Side-chain substitutions in a nanobody modelled against a C40 family peptidase

The site on this C40 family peptidase from Fictibacillus phosphorivorans mixes aromatic rings with lysines, arginines and polar loops. A binder must cover the nonpolar surface without stranding charged or hydrogen-bonding groups away from water. Every structure and binding outcome here comes from prediction, and none from experiment.

Target sequence: MFRTNVVDKSLPRTTAAQYEGGTAVVKGKEKMGDLVFFKINGKSISFVGIYLGNEEFAATSKGVRIQSLNTKYWKDRYAGARRYLPQM

Starting nanobody: QVQLVESGGGLVQAGGSLRLSCAASGFISKDDFDHWYRQAPGKEREWVAAIIDADFEIHYADSVKGRFTISRDNAKNTVYLQMNSLKPEDTAVYYCNVIDSVNSDSDGEYWGQGTQVTVSA

Residues are numbered sequentially along each chain, without an antibody numbering scheme. Each mutant is built on the working design, the best so far, and compared with it. Substitutions are always in the nanobody, whose binding loops are called CDR1, CDR2 and CDR3.

The first mutant combines Ile52Tyr in CDR2 with Ser104Thr in CDR3. Ile52 rests against the target's Tyr73 and Trp74, while Ser104 hydrogen-bonds to the backbone of target Asn70. The mutant comes out behind in the prediction, and no reliable binding pose emerges. A tyrosine may be too bulky beside the target's rings, although the pairing leaves the cause open.

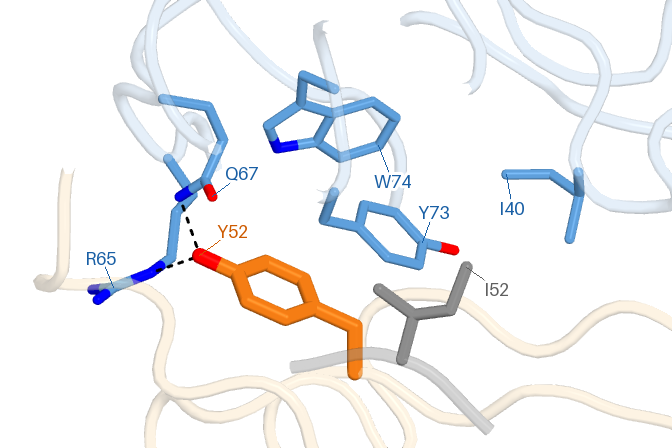
Ile52Tyr near target Tyr73 and Trp74, with the old side chain in gray, the new one in orange and target residues in blue. Each close-up shows one of several predicted models, with close polar atoms joined by dashes; a bond that most other predictions lack is treated as absent in the text.

Ala50Gly and Glu57Gln both alter CDR2. Ala50 only grazes target Ile40, whereas Glu57 lies against target Phe47 and hydrogen-bonds to Ser61. The prediction puts this pair behind, without a dependable model of the complex. Glycine could loosen the backbone, or glutamine could change the bonding to Ser61.

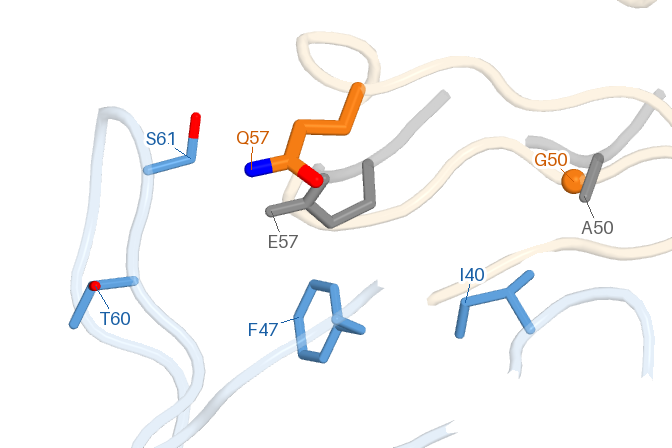
Glu57Gln and Ala50Gly with target Ile40, Phe47 and Ser61.

Glu57Ile changes that same neighbor of target Phe47 and Ser61, and is joined by Gly108Pro at a CDR3 position with no lasting target contact. This mutant comes out ahead in the prediction and becomes the working design. Ile57 gives up the hydrogen bond but packs against both Phe47 and Trp74. Elsewhere, nanobody Phe56 gains contact with target Val64, and nanobody Asp107 with target Lys72. A hydrocarbon plausibly suits the aromatic patch better than a carboxylate, and proline may stiffen CDR3, but their contributions cannot be separated.

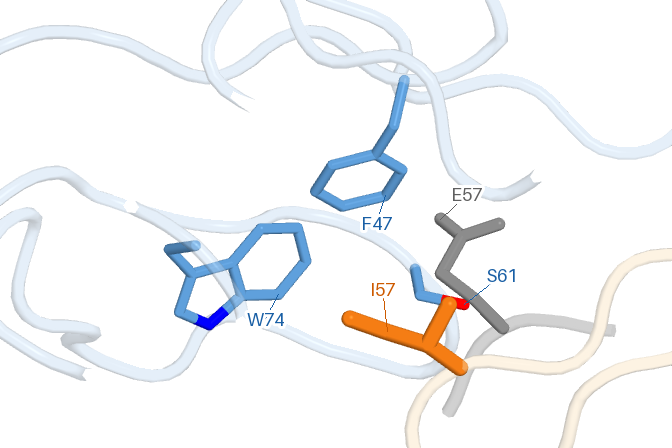
Glu57Ile with target Phe47, Ser61 and Trp74.

Phe33Ile in CDR1 and Ile99Phe in CDR3 exchange an aromatic and a branched side chain. Phe33 touches the target's Thr71, Tyr73 and Trp74, and Ile99 also touches Tyr73. The predicted result is about level, so the working design stays. Ile33 retains only Tyr73, while Phe99 reaches both Tyr73 and Arg77. Nanobody His35 and His59 also pick up target Ile40 and Phe47, respectively. Packing lost in one place may be repaid in another.

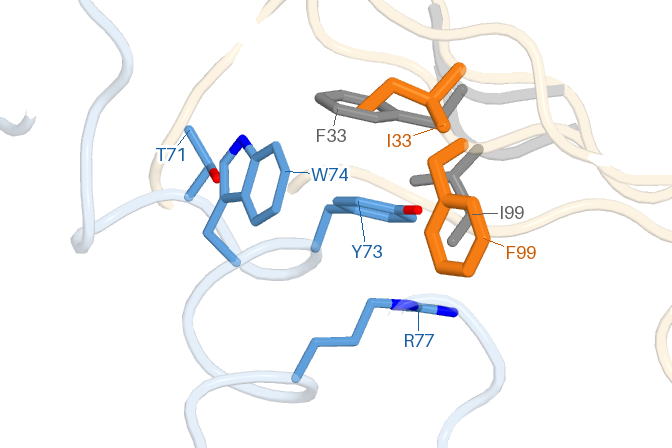
Ile99Phe and Phe33Ile with target Thr71, Tyr73, Trp74 and Arg77.

Asp53Glu lengthens an acidic CDR2 side chain by a methylene group. Asp53 forms a salt bridge with target Arg65, packs against it, bonds to it through its own backbone, and also hydrogen-bonds to Gln67. In the prediction the mutant comes out ahead, and Glu53 is carried forward. It keeps the salt bridge and the Gln67 bond while shedding the other Arg65 contacts. Nearby, nanobody Asp55 now packs against target Lys62, and Phe56 forms a backbone-to-backbone hydrogen bond with that lysine. His35 also gains contact with target Ile40. The extra reach probably lets CDR2 settle more comfortably while preserving the charge pair.

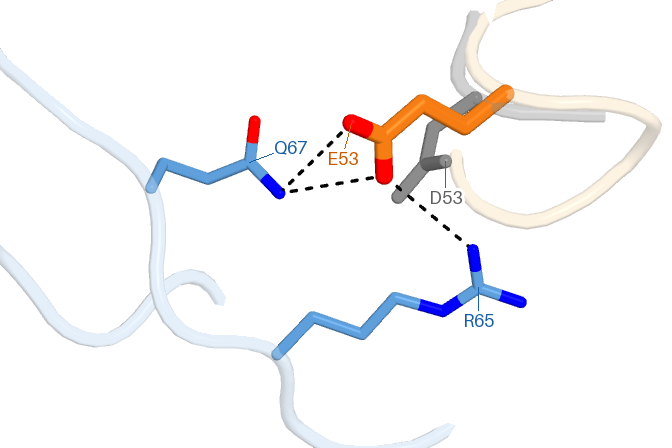
Asp53Glu with target Arg65 and Gln67.

His35Leu replaces a CDR1 residue that touches target Ile40 and Tyr73 and hydrogen-bonds to the latter. It comes out far behind in the prediction, with no trustworthy pose. Since this is the only substitution, leucine itself appears unsuitable, perhaps because its forked, wholly nonpolar side chain sits poorly by the tyrosine hydroxyl.

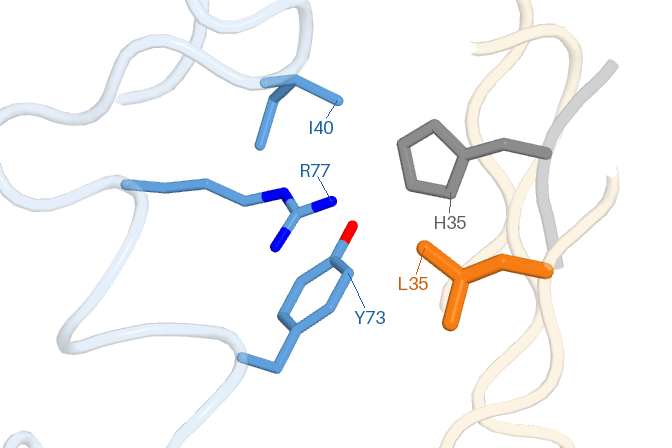
His35Leu with target Ile40, Tyr73 and Arg77.

Asp55Lys in CDR2 is paired with Asp105Ile in CDR3. Asp55 packs against target Lys62 and forms a salt bridge with it, while Asp105 only brushes the target's Asn70, Thr71, Lys72 and Lys75. The prediction leaves this mutant far behind and cannot place it with confidence. Setting lysine opposite lysine is a likely cause, though removing the CDR3 acid may contribute.

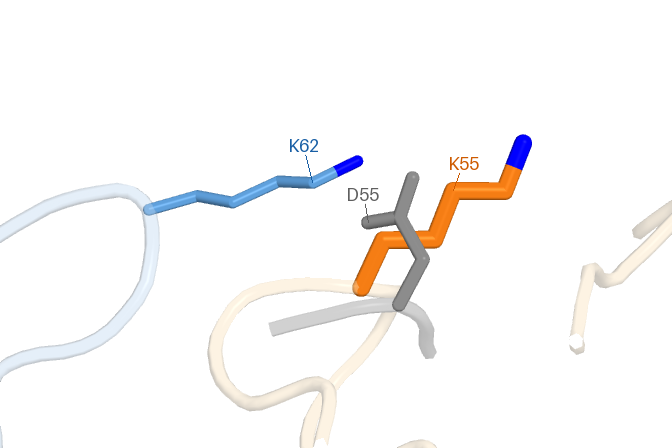
Asp55Lys with target Lys62.

Asp55Asn and Asp107Thr neutralize the salt-bridge partner of target Lys62 and a CDR3 acid resting on target Lys72. Together they come out behind in the prediction. Asn55 hardly reaches Lys62, although Thr107 still packs against Lys72. Nanobody Glu109 loses its salt bridge to Lys72, Ile99 loses contact with that lysine, and His35 leaves target Ile40. New contacts from nanobody Phe33 and Asn103 to target Thr71 apparently do not compensate. Weaker charge pairing with the lysines is a reasonable explanation.

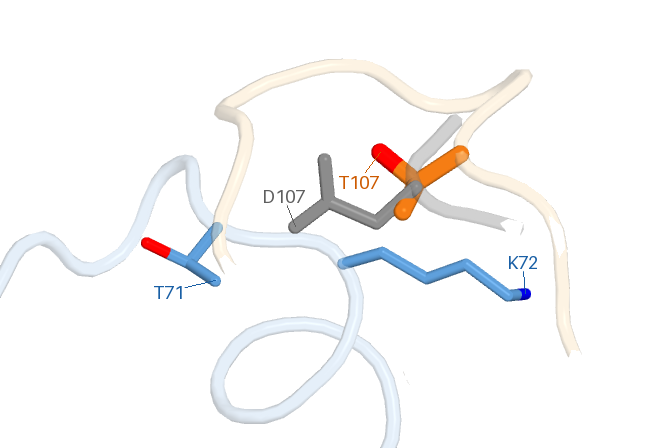
Asp107Thr with target Thr71 and Lys72.

Asp55Glu lengthens the acid facing target Lys62, and Phe56Leu removes the adjacent ring. Phe56 lies against the target's Ala59, Lys62, Val64 and Arg65, with its backbone bonded to Ser61 and Lys62. Far behind is where the prediction places this pair, and no credible pose results. The charge is preserved, so the trouble may lie in the acid's length, the loss of the broad ring, or both.

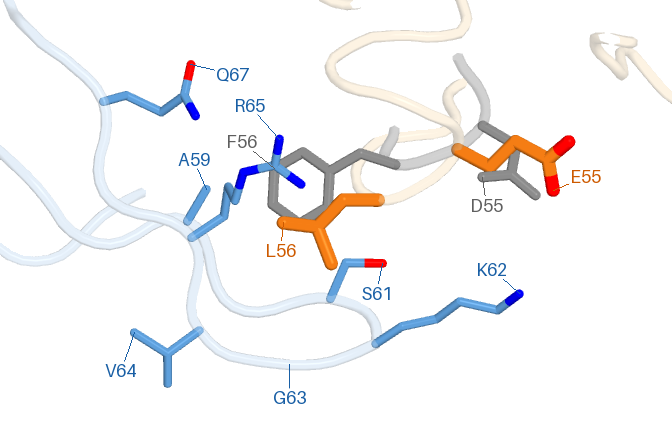
Phe56Leu and Asp55Glu with the target segment that includes Ala59, Ser61, Lys62, Val64 and Arg65.

Ser104Thr is now made alone. In the working design, Ser104 makes a backbone-to-backbone hydrogen bond with target Lys72. The mutant comes out roughly even in the prediction and is not adopted. Thr104 keeps that bond, which needs no particular side chain. This tolerance casts suspicion on Ile52Tyr in the first mutant, although the background has since changed.

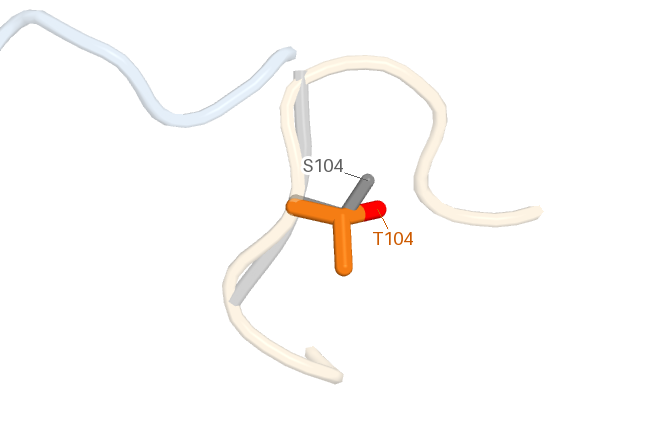
Ser104Thr, with no target residue close enough to be drawn.

Ser104Thr is then combined with Asp107Leu, so that both the backbone partner of target Lys72 and the acid resting against it change. This combination falls behind in the prediction. Both new residues make only glancing contact with Lys72. Farther away, nanobody Phe56 loses its packing and backbone bond with target Lys62, and His35 loses target Ile40. Because threonine alone makes little difference, Leu107 is the likelier cause, by itself or in combination, perhaps through loss of negative charge beside the lysine.

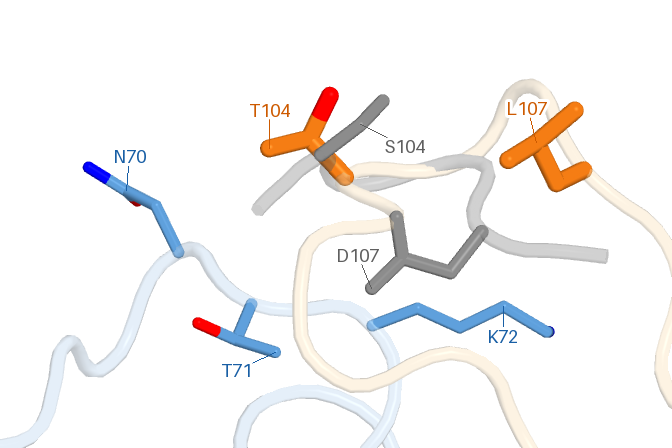
Ser104Thr and Asp107Leu with target Asn70, Thr71 and Lys72.

Asp55Gly and Asp107Asn again remove the acids contacting target Lys62 and Lys72. The mutant comes out far behind in the prediction, lacking any reliable pose. Glycine offers neither packing nor charge to Lys62 and adds flexibility, which may explain a larger setback than with Asn55. The different residue at 107 prevents a clean comparison.

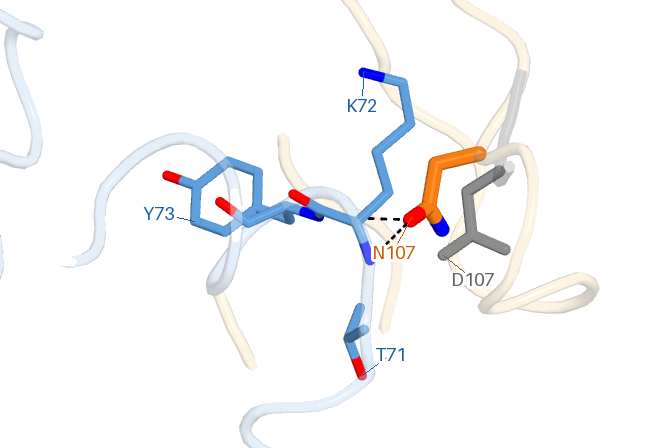
Asp107Asn with target Thr71, Lys72 and Tyr73.

Ile52Ala and Ile99Glu change residues that both press on target Tyr73, with Ile99 also touching Lys72. Here the prediction puts the mutant far behind, and its placement is uncertain. Alanine probably leaves a gap, while glutamate brings a charge against the ring. Either could spoil the nonpolar cover over Tyr73.

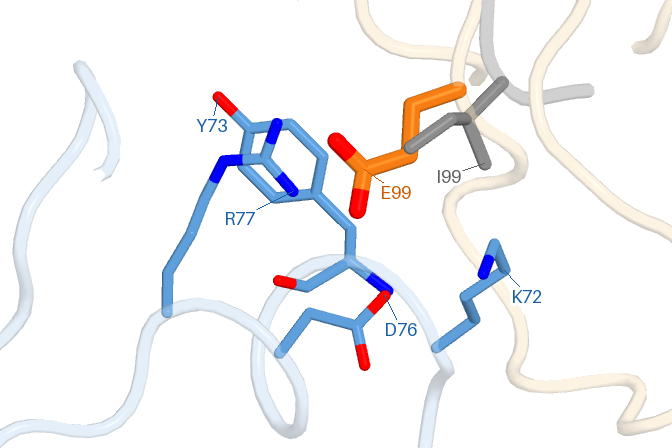
Ile99Glu, laid onto the earlier design's pose, with target Lys72, Tyr73, Asp76 and Arg77.

Asp105Tyr puts a ring where the aspartate only skims the target's Asn70, Thr71, Lys72 and Lys75. It comes out behind in the prediction. Tyr105 merely grazes Asn70, while nanobody His35 and Ile99 lose contact with target Ile40 and Lys72, respectively. An acid near lysines may help even without close contact, an idea also consistent with the Asp105Ile mutant.

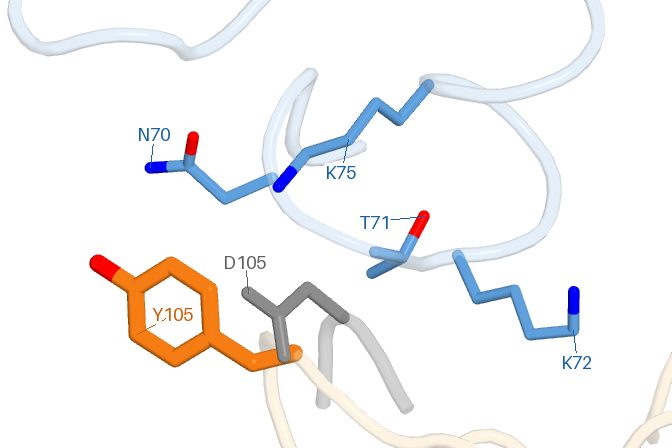
Asp105Tyr with target Asn70, Thr71, Lys72 and Lys75.

His35Thr is made together with Ala54Ser in CDR2. His35 packs against target Ile40 and Tyr73 and hydrogen-bonds to the tyrosine, whereas Ala54 has no persistent target contact. The pair comes out ahead in the prediction, and both substitutions enter the working design. Thr35 only brushes Tyr73, and Ser54 makes no steady contact, so the contacts do not explain the gain or show which substitution supplies it. The histidine's hydrogen bond is evidently dispensable here. Position 35 may accept small or polar side chains more readily than leucine.

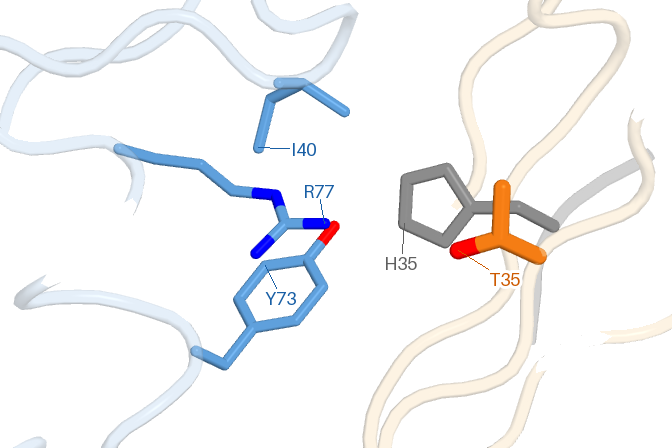
His35Thr with target Ile40, Tyr73 and Arg77.

Phe56Glu and Asp107Tyr follow. Phe56 now spreads over the target's Ala59, Ser61, Lys62, Val64 and Arg65, while Asp107 makes only light contact with Thr71 and Lys72. The prediction sets this mutant far behind, with no convincing pose. Despite the positive charges nearby, glutamate probably cannot replace the ring's broad packing, though Tyr107 may share responsibility.

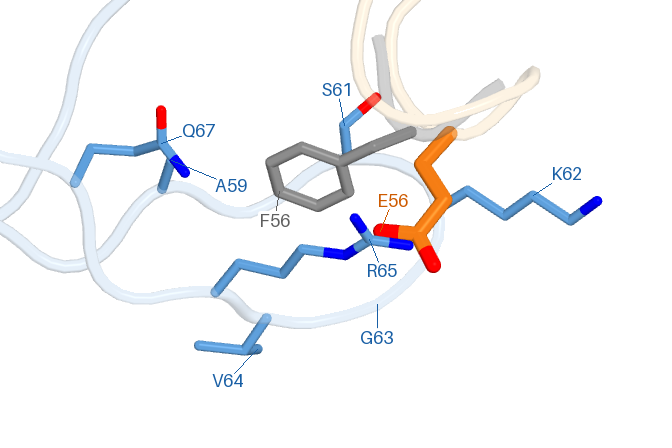
Phe56Glu, laid onto the earlier design's pose, with target Ala59, Ser61, Lys62, Val64 and Arg65.

Phe56Gly removes that same ring, and Ile57Leu reshapes the side chain lying against target Phe47 and Trp74. This mutant comes out far behind in the prediction and cannot be positioned reliably. Leucine preserves the nonpolar character at 57, making loss of the ring the more plausible cause, though neither change is tested alone.

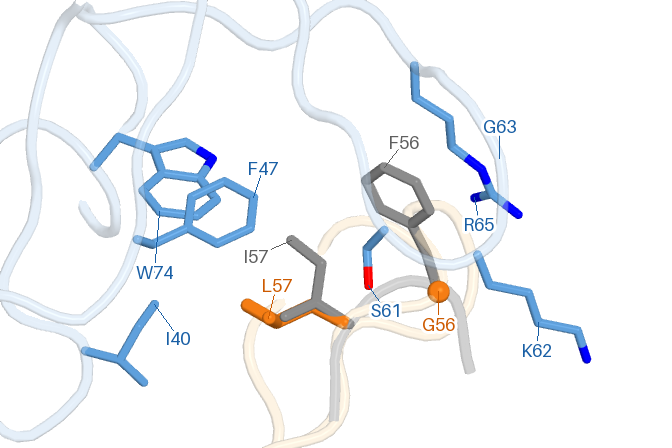
Phe56Gly and Ile57Leu, laid onto the earlier design's pose, with target residues including Phe47, Lys62, Arg65 and Trp74.

The best design overall carries His35Thr, Asp53Glu, Ala54Ser, Glu57Ile and Gly108Pro. It comes out far ahead of the starting nanobody in the prediction, with moderate confidence in the modelled interface.

Final nanobody: QVQLVESGGGLVQAGGSLRLSCAASGFISKDDFDTWYRQAPGKEREWVAAIIESDFIIHYADSVKGRFTISRDNAKNTVYLQMNSLKPEDTAVYYCNVIDSVNSDSDPEYWGQGTQVTVSA

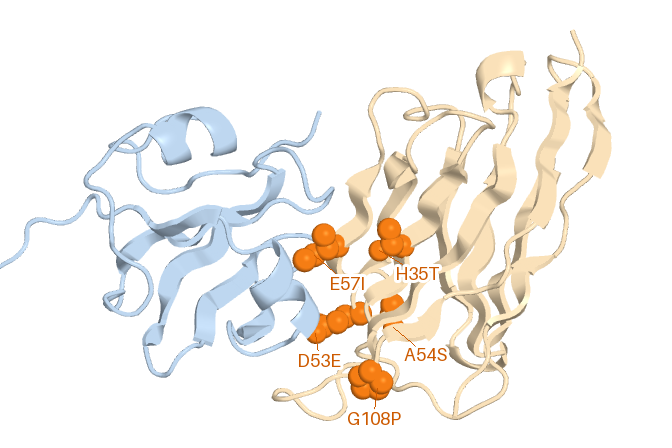
The whole final complex, with the target in pale blue, the nanobody in pale orange and side chains that differ from the start as orange spheres.

The predictions favor nonpolar cover for this target's aromatic rings. Nanobody Phe33, Ile52 and Ile99 surround target Tyr73, with Phe33 and Ile52 also meeting Trp74, and Ile57 spans Phe47 and Trp74. Nanobody Trp47 and His59 both meet target Ile40, but neither is varied. A phenylalanine is favored at 56, lying along the target segment from Ala59 to Arg65, although every replacement comes with a second substitution.

Around this core, the predictions favor acids facing the target's basic residues: Glu53 for Arg65 and Gln67, Asp55 for Lys62, and Glu109 for Lys72, with Asp105 and Asp107 retained nearby. Threonine at 35, serine at 54 and proline at 108 belong to favored pairs, and position 104 accepts serine or threonine. The predictions argue against leucine at 35 and tyrosine at 105. On the weaker evidence of paired substitutions, they also discourage removing the acids at 55 and 107, losing the ring at 56, greatly changing the size of residue 52, or placing a charge at 99 against target Tyr73.